# Tuning a minibinder against a Campylobacterota acyl-CoA thioesterase

The binder covers a patch of this Campylobacterota acyl-CoA thioesterase where a helix bearing both acidic and aliphatic side chains lies beside a β-strand, with shorter helices and a loop around the rim. The binder is a helical miniprotein of 92 residues.

Target sequence: MKIYKYQFKVQSGDIDFNGHVNNVTYLEWMIDAATKHSASVGYGYEKCLELGGTWVAKSHAIEYKKPAFENDKLQMKTWIKDIGKLMSTRRYELTRPSDGALICEGKTEWVFVDSKKMRPMKIPQEIIEGFENY

Starting binder: SEEERLARVAERLLEELAEAGGSLEAARRVLAYLEKNFTPEEQRRVARLIRRAALAKAFGDGPEEEQERYRRALSHVLPIYVRRQEREALAQ

Here is the predicted structure of the unmutated complex.
């Protein structure tokens, strides 16, 4: 699968009172990455709703390697590891280019659901092909 | 403080959304409420507080059934919030 990547800067609102990036902020960054990637292949939030569904994050896993600080420039890489009938596995790699540090690695299990009942449904084939042909 | 007030509003709105099963209709009502009652800056602040509270509950250590309600709530609020921020950033 192709890697979607972009850079961003750690903002003051990403830092807790102790001067560290808050654990919830890492989750926000991972969700932002998934959202941006899906939109870039033409199957963002609104398109999925037109097809009758939406993505729900079933689980997250994060391995913290090195800390990040305010004003750090970070590079997000995200890609689809696996995509099945109802679910996809997304991976994330967050690095700091200035020193080559690996900040964290992440994984999200996404389930596609009917947007009205919020129950699992088959991922439309055009979405699968969108990520495969990207 | 104003931040504490906005945080309490965010908690109430998140609970309303989660009780509604994270439905699209409930998400649209929450967004409409924000647009009616808050400045654009306050809307961004409350929306992030909703997302952060939902993430903490969805992947925290509460009962699985409760966590699942918050994961559903995230599906509609988060994409709407992110798109608004992206449009505002690109308009500069």
């Amino acid at each position: 699968m192709k890697i979607y990547k972009y850079q961003f800067k750690v903002q003051s609102g990403d830092i807790d009172f102790n001067g560290h990036v808050n654990n919830v902020t890492y989750l926000e960054w991972m969700i932002d990455a998934a959202t941006k990637h899906s939109a870039s292949v033409g199957y963002g939030y609104e398109k999925c709703l037109e097809l009758g569904g939406t993505w729900v994050a079933k689980s997250h896993a994060i391995e913290y390697k090195k800390p990040a600080f305010e004003n750090d420039k970070l590079q997000m890489k995200t890609w689809i590891k696996d995509i099945g009938k109802l679910m996809s596995t997304r991976r994330y790699e967050l690095t700091r280019p200035s020193d080559g540090a690996l900040i964290c690695e992440g994984k999200t299990e996404w389930v596609f659901v009917d947007s009205k009942k919020m129950r699992p449904m088959k991922i439309p084939q055009e979405i699968i092909e969108g990520f495969e042909n990207y | 403080s104003e931040e504490e007030r906005l945080a309490r509003v965010a908690e109430r709105l998140l609970e309303e959304l989660a009780e509604a099963g994270g439905s699209l209709e409930a998400a649209r009502r929450v967004l409409a409420y924000l647009e009616k009652n808050f400045t654009p800056e306050e809307q961004r602040r409350v929306a992030r507080l909703i997302r952060r509270a939902a993430l903490a509950k969805a992947f925290g250590d509460g009962p699985e059934e409760e966590q699942e309600r918050y994961r559903r709530a995230l599906s509609h609020v988060l994409p709407i919030y992110v798109r608004r921020q992206e449009r505002e950033a690109l308009a500069q």

At the start, binder helix 3 directs R48, R51 and R52 toward the acidic patch formed by target D14, E28 and D32. Further along, binder L55 rests on the target helix and F59 on the strand. Binder helix 4 reaches target I31, Y45, E46, K58 and M118, while helix 2 touches target L49.

All structures and outcomes described here are predictions from a model, and none has been checked by experiment. Each trial starts from the best design so far, the baseline, and is compared with it.

## Trial 1: R72I

Replacing R72 with isoleucine in binder helix 4 is predicted to be neutral, and the baseline stays. Either side chain lies against target M118, which suggests that this contact needs some hydrocarbon surface but no positive charge.

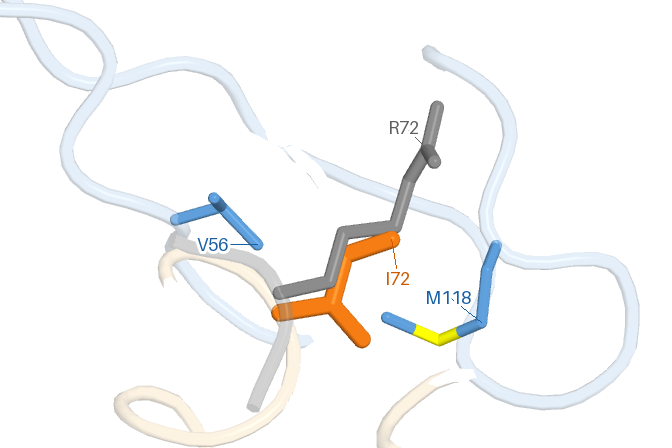
R72I near target V56 and M118, with the old side chain in gray, the new one in orange and target residues in blue. Here and below, any dashes link polar atoms that lie close in one sampled model; a bond that most other predictions lack is treated as absent in the text.

## Trial 2: P79M

P79M, also in helix 4, ranks higher and becomes the baseline. Methionine sits against target Y45 as proline did, but nearby binder S75 now hydrogen-bonds to target T54 and the backbone of W55. Helix 3 gives a little: binder R48 loses its bond to the target G13 backbone, and L55 leaves target V24. Proline cannot donate a backbone hydrogen bond, so removing it may let helix 4 settle better against the strand.

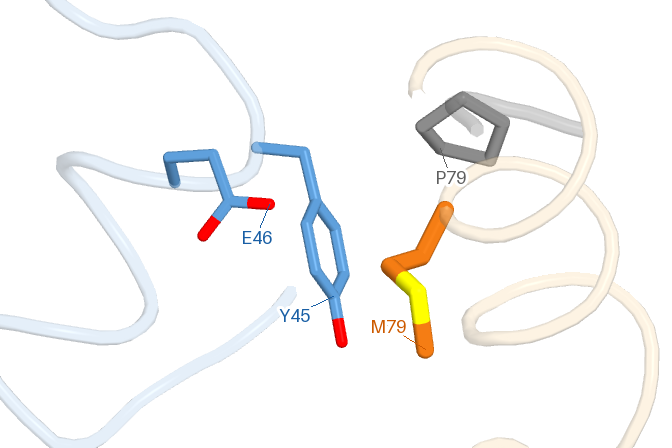
P79M with target Y45 and E46.

## Trial 3: L78Q

With L78Q, one residue earlier, the design outperforms the baseline in silico, and the replacement is kept. Leucine offers only a nonpolar contact with target I31. Glutamine preserves that contact and adds hydrogen bonds to target D32 and T35. Its methylene stem and amide tip appear well matched to a spot where hydrophobic and polar side chains adjoin.

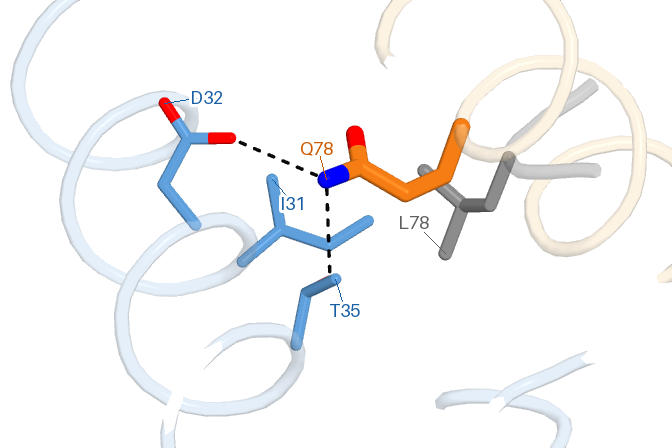
L78Q with target I31, D32 and T35.

## Trial 4: L17I and R44L

Together, L17I in helix 1 and R44L in helix 3 are predicted to be beneficial, and both enter the baseline. Neither position makes lasting contact with the target, before or after. Elsewhere, binder L74 now meets target I31, and S75 recovers a bond to the target W55 backbone that lapsed with L78Q. An indirect effect on how the helices sit is plausible, but the two replacements cannot be credited separately.

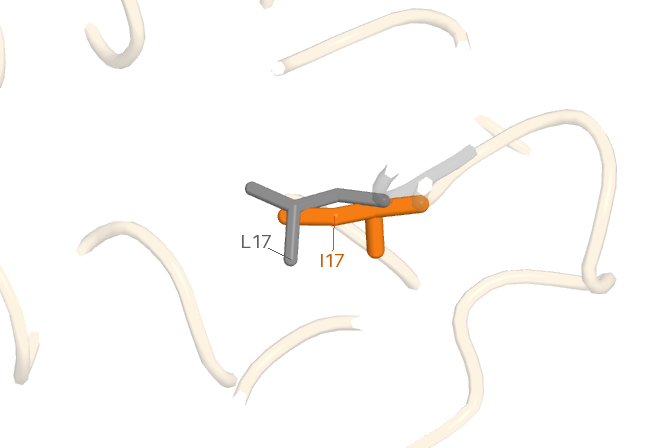
L17I, with no target residue near enough to be drawn.

## Trial 5: Q78F

Q78F ranks far lower than the baseline and is dropped. The ring still touches target I31, but it cannot make glutamine's hydrogen bonds to D32 and T35. Binder L55 and L74 also lose their contacts with target V24 and I31, respectively. The likely cost is unsatisfied polar partners, compounded by bulk that disturbs the neighboring packing.

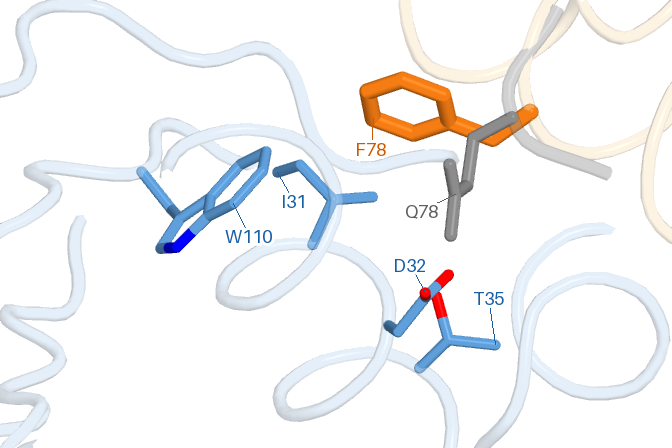
Q78F among target I31, D32, T35 and W110.

## Trial 6: R72Y

Tyrosine in place of binder R72 leaves the ranking about the same and is not adopted. The ring extends the contact from target M118 to V56 and V113, while binder H76 loses its own contact with M118. Covering more of this nonpolar patch seems to bring no net benefit.

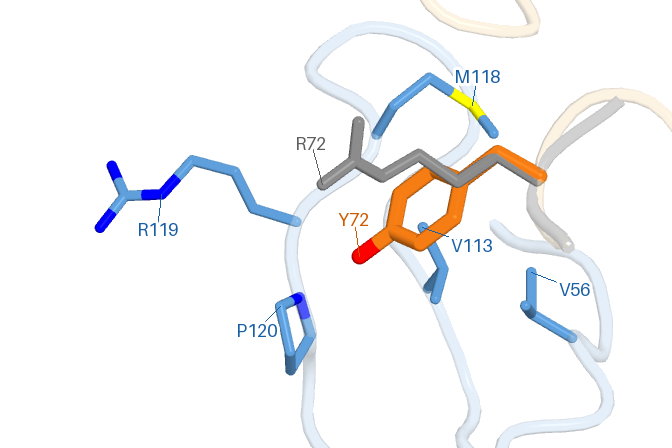
R72Y with target V56, V113, M118, R119 and P120.

## Trial 7: V82P

By the model, V82P makes the design less likely to bind, so valine stays. This helix 4 valine only grazes target D32 and T35, and proline makes no lasting contact. More telling, binder S75 loses its hydrogen bonds to target T54 and W55, and Q78 comes off target I31, although some new packing appears. Proline probably distorts the helix that presents these side chains.

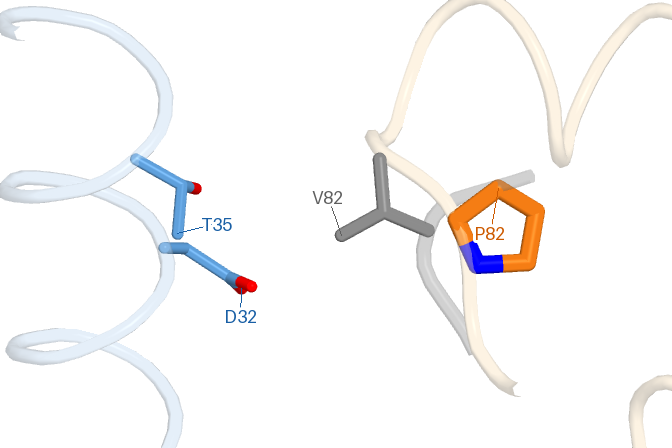
V82P near target D32 and T35.

## Trial 8: R51H

R51H, in helix 3, is predicted to be strongly deleterious and is rejected. Arginine forms salt bridges with target E28 and D32, whereas the shorter, mostly uncharged histidine merely rests against E28. Binder Q78 also loses its hydrogen bonds to target D32 and T35, so the damage seems to spread across both main binding helices. A new bond from binder Y81 to target E28 evidently does not compensate.

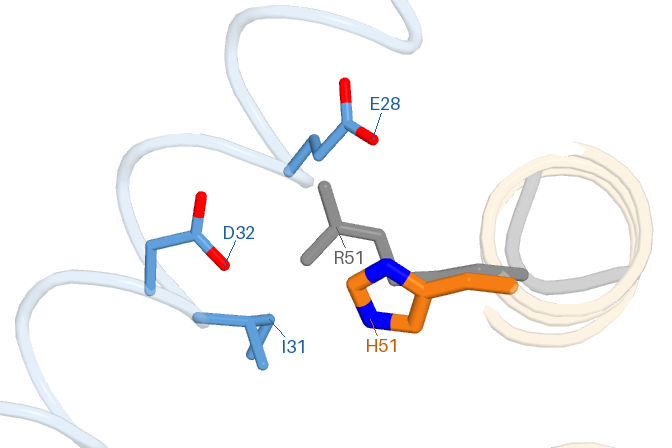
R51H with target E28, I31 and D32.

## Trial 9: G21L and G22L

The paired loop replacements G21L and G22L underperform in silico, and neither is kept. Both glycines just brush target M118. Afterward, binder L22 lies against that methionine and L21 has no settled partner. Meanwhile binder H76 leaves M118, L74 leaves target I31, and S75 loses its bond to the target W55 backbone. The leucines may crowd helix 4 or strain a turn suited to glycine; the trial does not separate their effects.

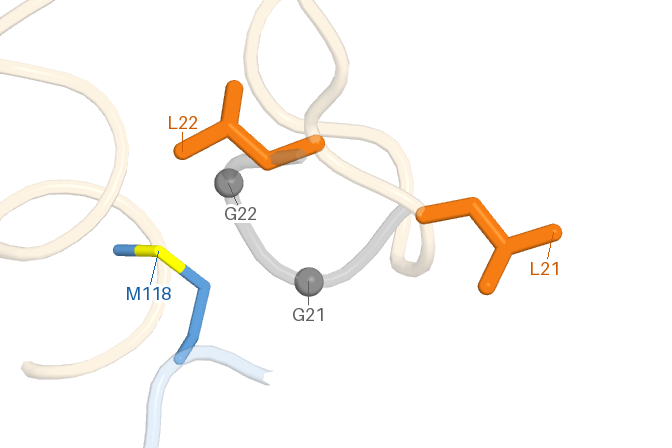
G21L and G22L near target M118.

## Trial 10: S75H and Q78F

Combining S75H with Q78F in helix 4 ranks far lower, and the baseline stands. The original serine hydrogen-bonds to target T54 and W55, and the glutamine to target D32 and T35. The variant cannot be placed reliably on the target, so its new contacts cannot be interpreted. Since Q78F alone already ranks far lower, this says little about histidine at position 75.

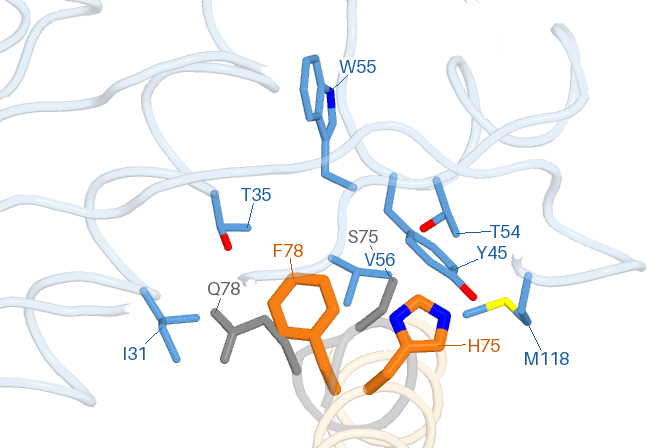
S75H and Q78F with target I31, T35, Y45, T54, W55, V56 and M118.

## Trial 11: R51W

R51W ranks lower and is set aside. Tryptophan covers target E28 and I31 and hydrogen-bonds to E28, but arginine's salt bridges to E28 and D32 are gone. Binder R48 also loses its salt bridges to target D14 and E28. Taken with histidine, this points to a need for positive charge here, with tryptophan's added contacts perhaps softening the loss.

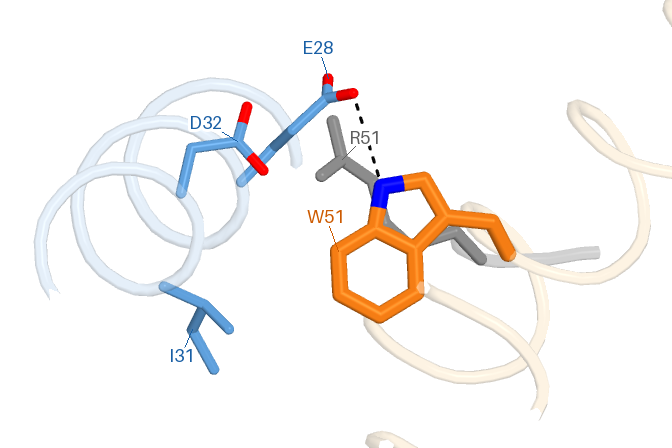
R51W with target E28, I31 and D32.

## Trial 12: R71Q

The helix 4 replacement R71Q ranks level with the baseline, which is unchanged. Like arginine, glutamine lies along target K58 and hydrogen-bonds to its backbone, and it adds a bond to the lysine side chain. The shared backbone contact may be why the two are interchangeable.

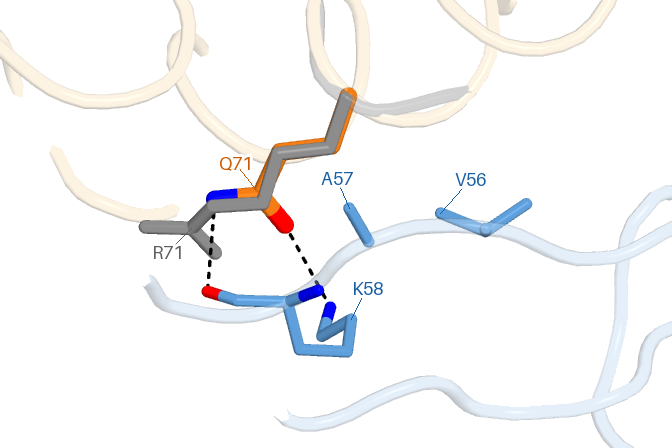
R71Q beside target V56, A57 and K58.

## Trial 13: F59W and R83S

F59W in helix 3 and R83S in helix 4 are jointly predicted to be neutral and are not carried forward. Tryptophan keeps phenylalanine's contacts with target A57, S59 and H60, and adds packing and a backbone hydrogen bond at K58. Serine gives up the salt bridge to target E46. A gain may be offsetting a loss, or neither change may matter much.

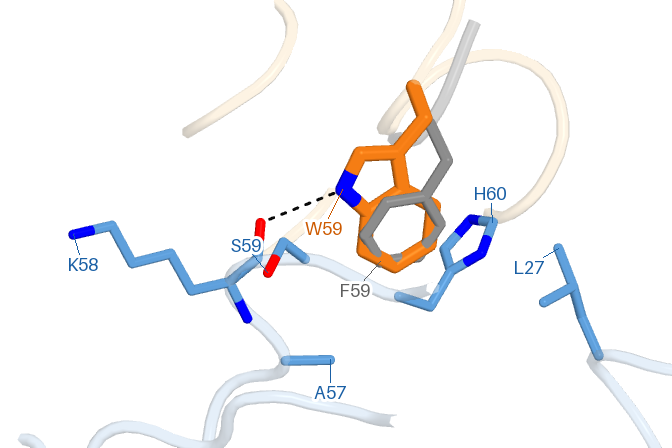
F59W with target L27, A57, K58, S59 and H60.

## Trial 14: A56M

With A56M in helix 3, the design is about as likely to bind as before, by the model, so alanine remains. Alanine has no lasting contact with the target, and even methionine only skims target V24. Binder R52 gains a bond to the target G13 backbone, but position 56 itself looks peripheral.

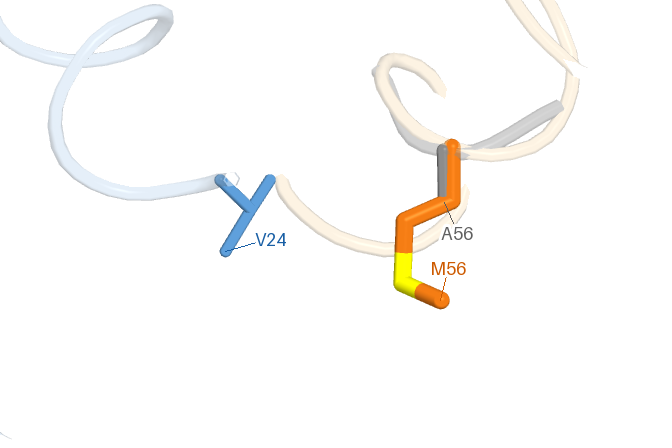
A56M near target V24.

## Trial 15: Q78V

Q78V is predicted to be deleterious, and glutamine is retained. Valine touches target I31 but offers nothing to the polar groups of D32 and T35. Leucine, phenylalanine and valine all reach I31 and all rank below glutamine, which argues that the hydrogen bonds are what set it apart.

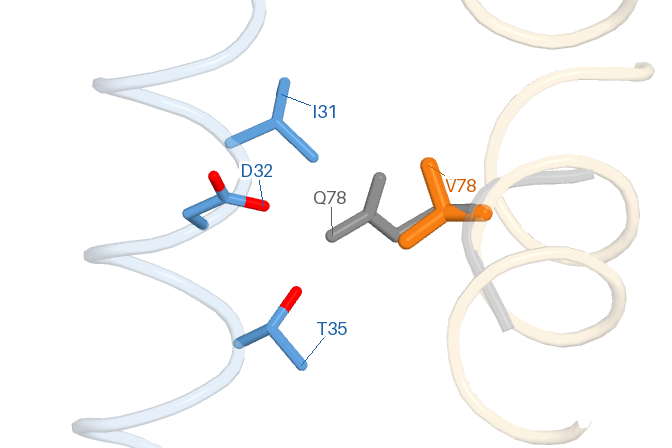
Q78V with target I31, D32 and T35.

## Trial 16: L55I

L55I, in helix 3, makes no appreciable difference in silico, and the baseline keeps leucine. Both isomers lie on target V24, L27 and E28, and isoleucine also reaches I31. This part of the target helix apparently accepts either branching pattern.

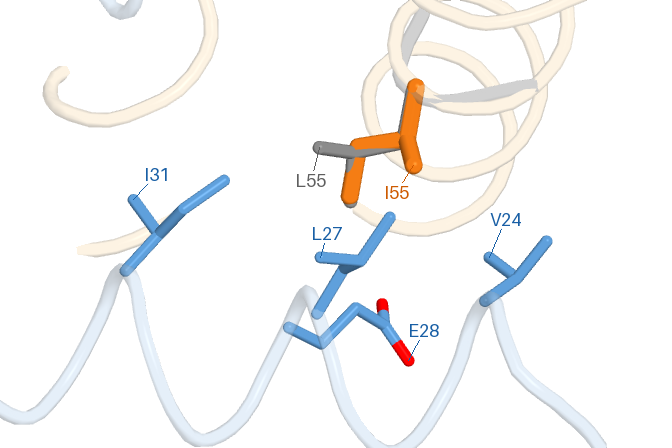
L55I against target V24, L27, E28 and I31.

## The resulting design

The best design is the baseline established in trial 4, carrying L17I, R44L, L78Q and P79M. It ranks far higher than the starting binder, and its interface is predicted with confidence.

Final binder: SEEERLARVAERLLEEIAEAGGSLEAARRVLAYLEKNFTPEEQLRVARLIRRAALAKAFGDGPEEEQERYRRALSHVQMIYVRRQEREALAQ

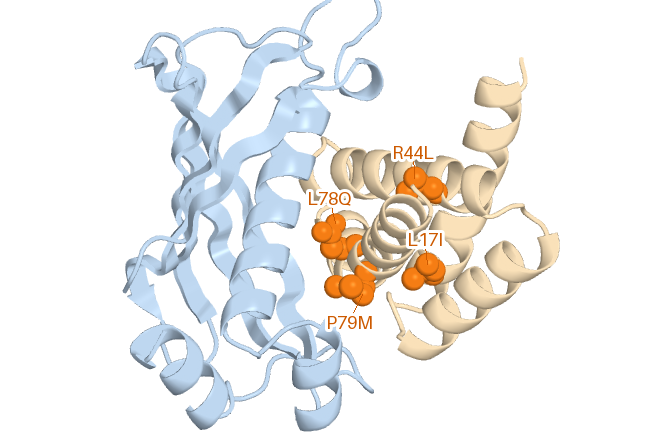
The final complex, with the target in pale blue, the binder in pale orange and the side chains that differ from the start as orange spheres.

## What this target wants from a binder

The predictions favor long, positively charged side chains over the acidic patch of target D14, E28 and D32, supplied here by binder R48, R51 and R52. Only R51 is probed directly, and neither histidine nor tryptophan can stand in for it. Alongside, binder position 78 does best with glutamine, which lies on target I31 while hydrogen-bonding to D32 and T35.

They also favor a regular helix 4, with binder M79 against target Y45 and S75 bonded to target T54 and the W55 backbone. Nonpolar packing completes the modelled interface: leucine or isoleucine at binder position 55, L74 on target I31, and an aromatic ring at binder position 59 over the strand. Binder positions 56, 71 and 72 tolerate the replacements tried, but extra contacts there bring no predicted gain.

The predictions argue against removing the charge at binder position 51, making position 78 purely hydrophobic, placing proline at 79 or 82, and exchanging both glycines at 21 and 22 for leucine.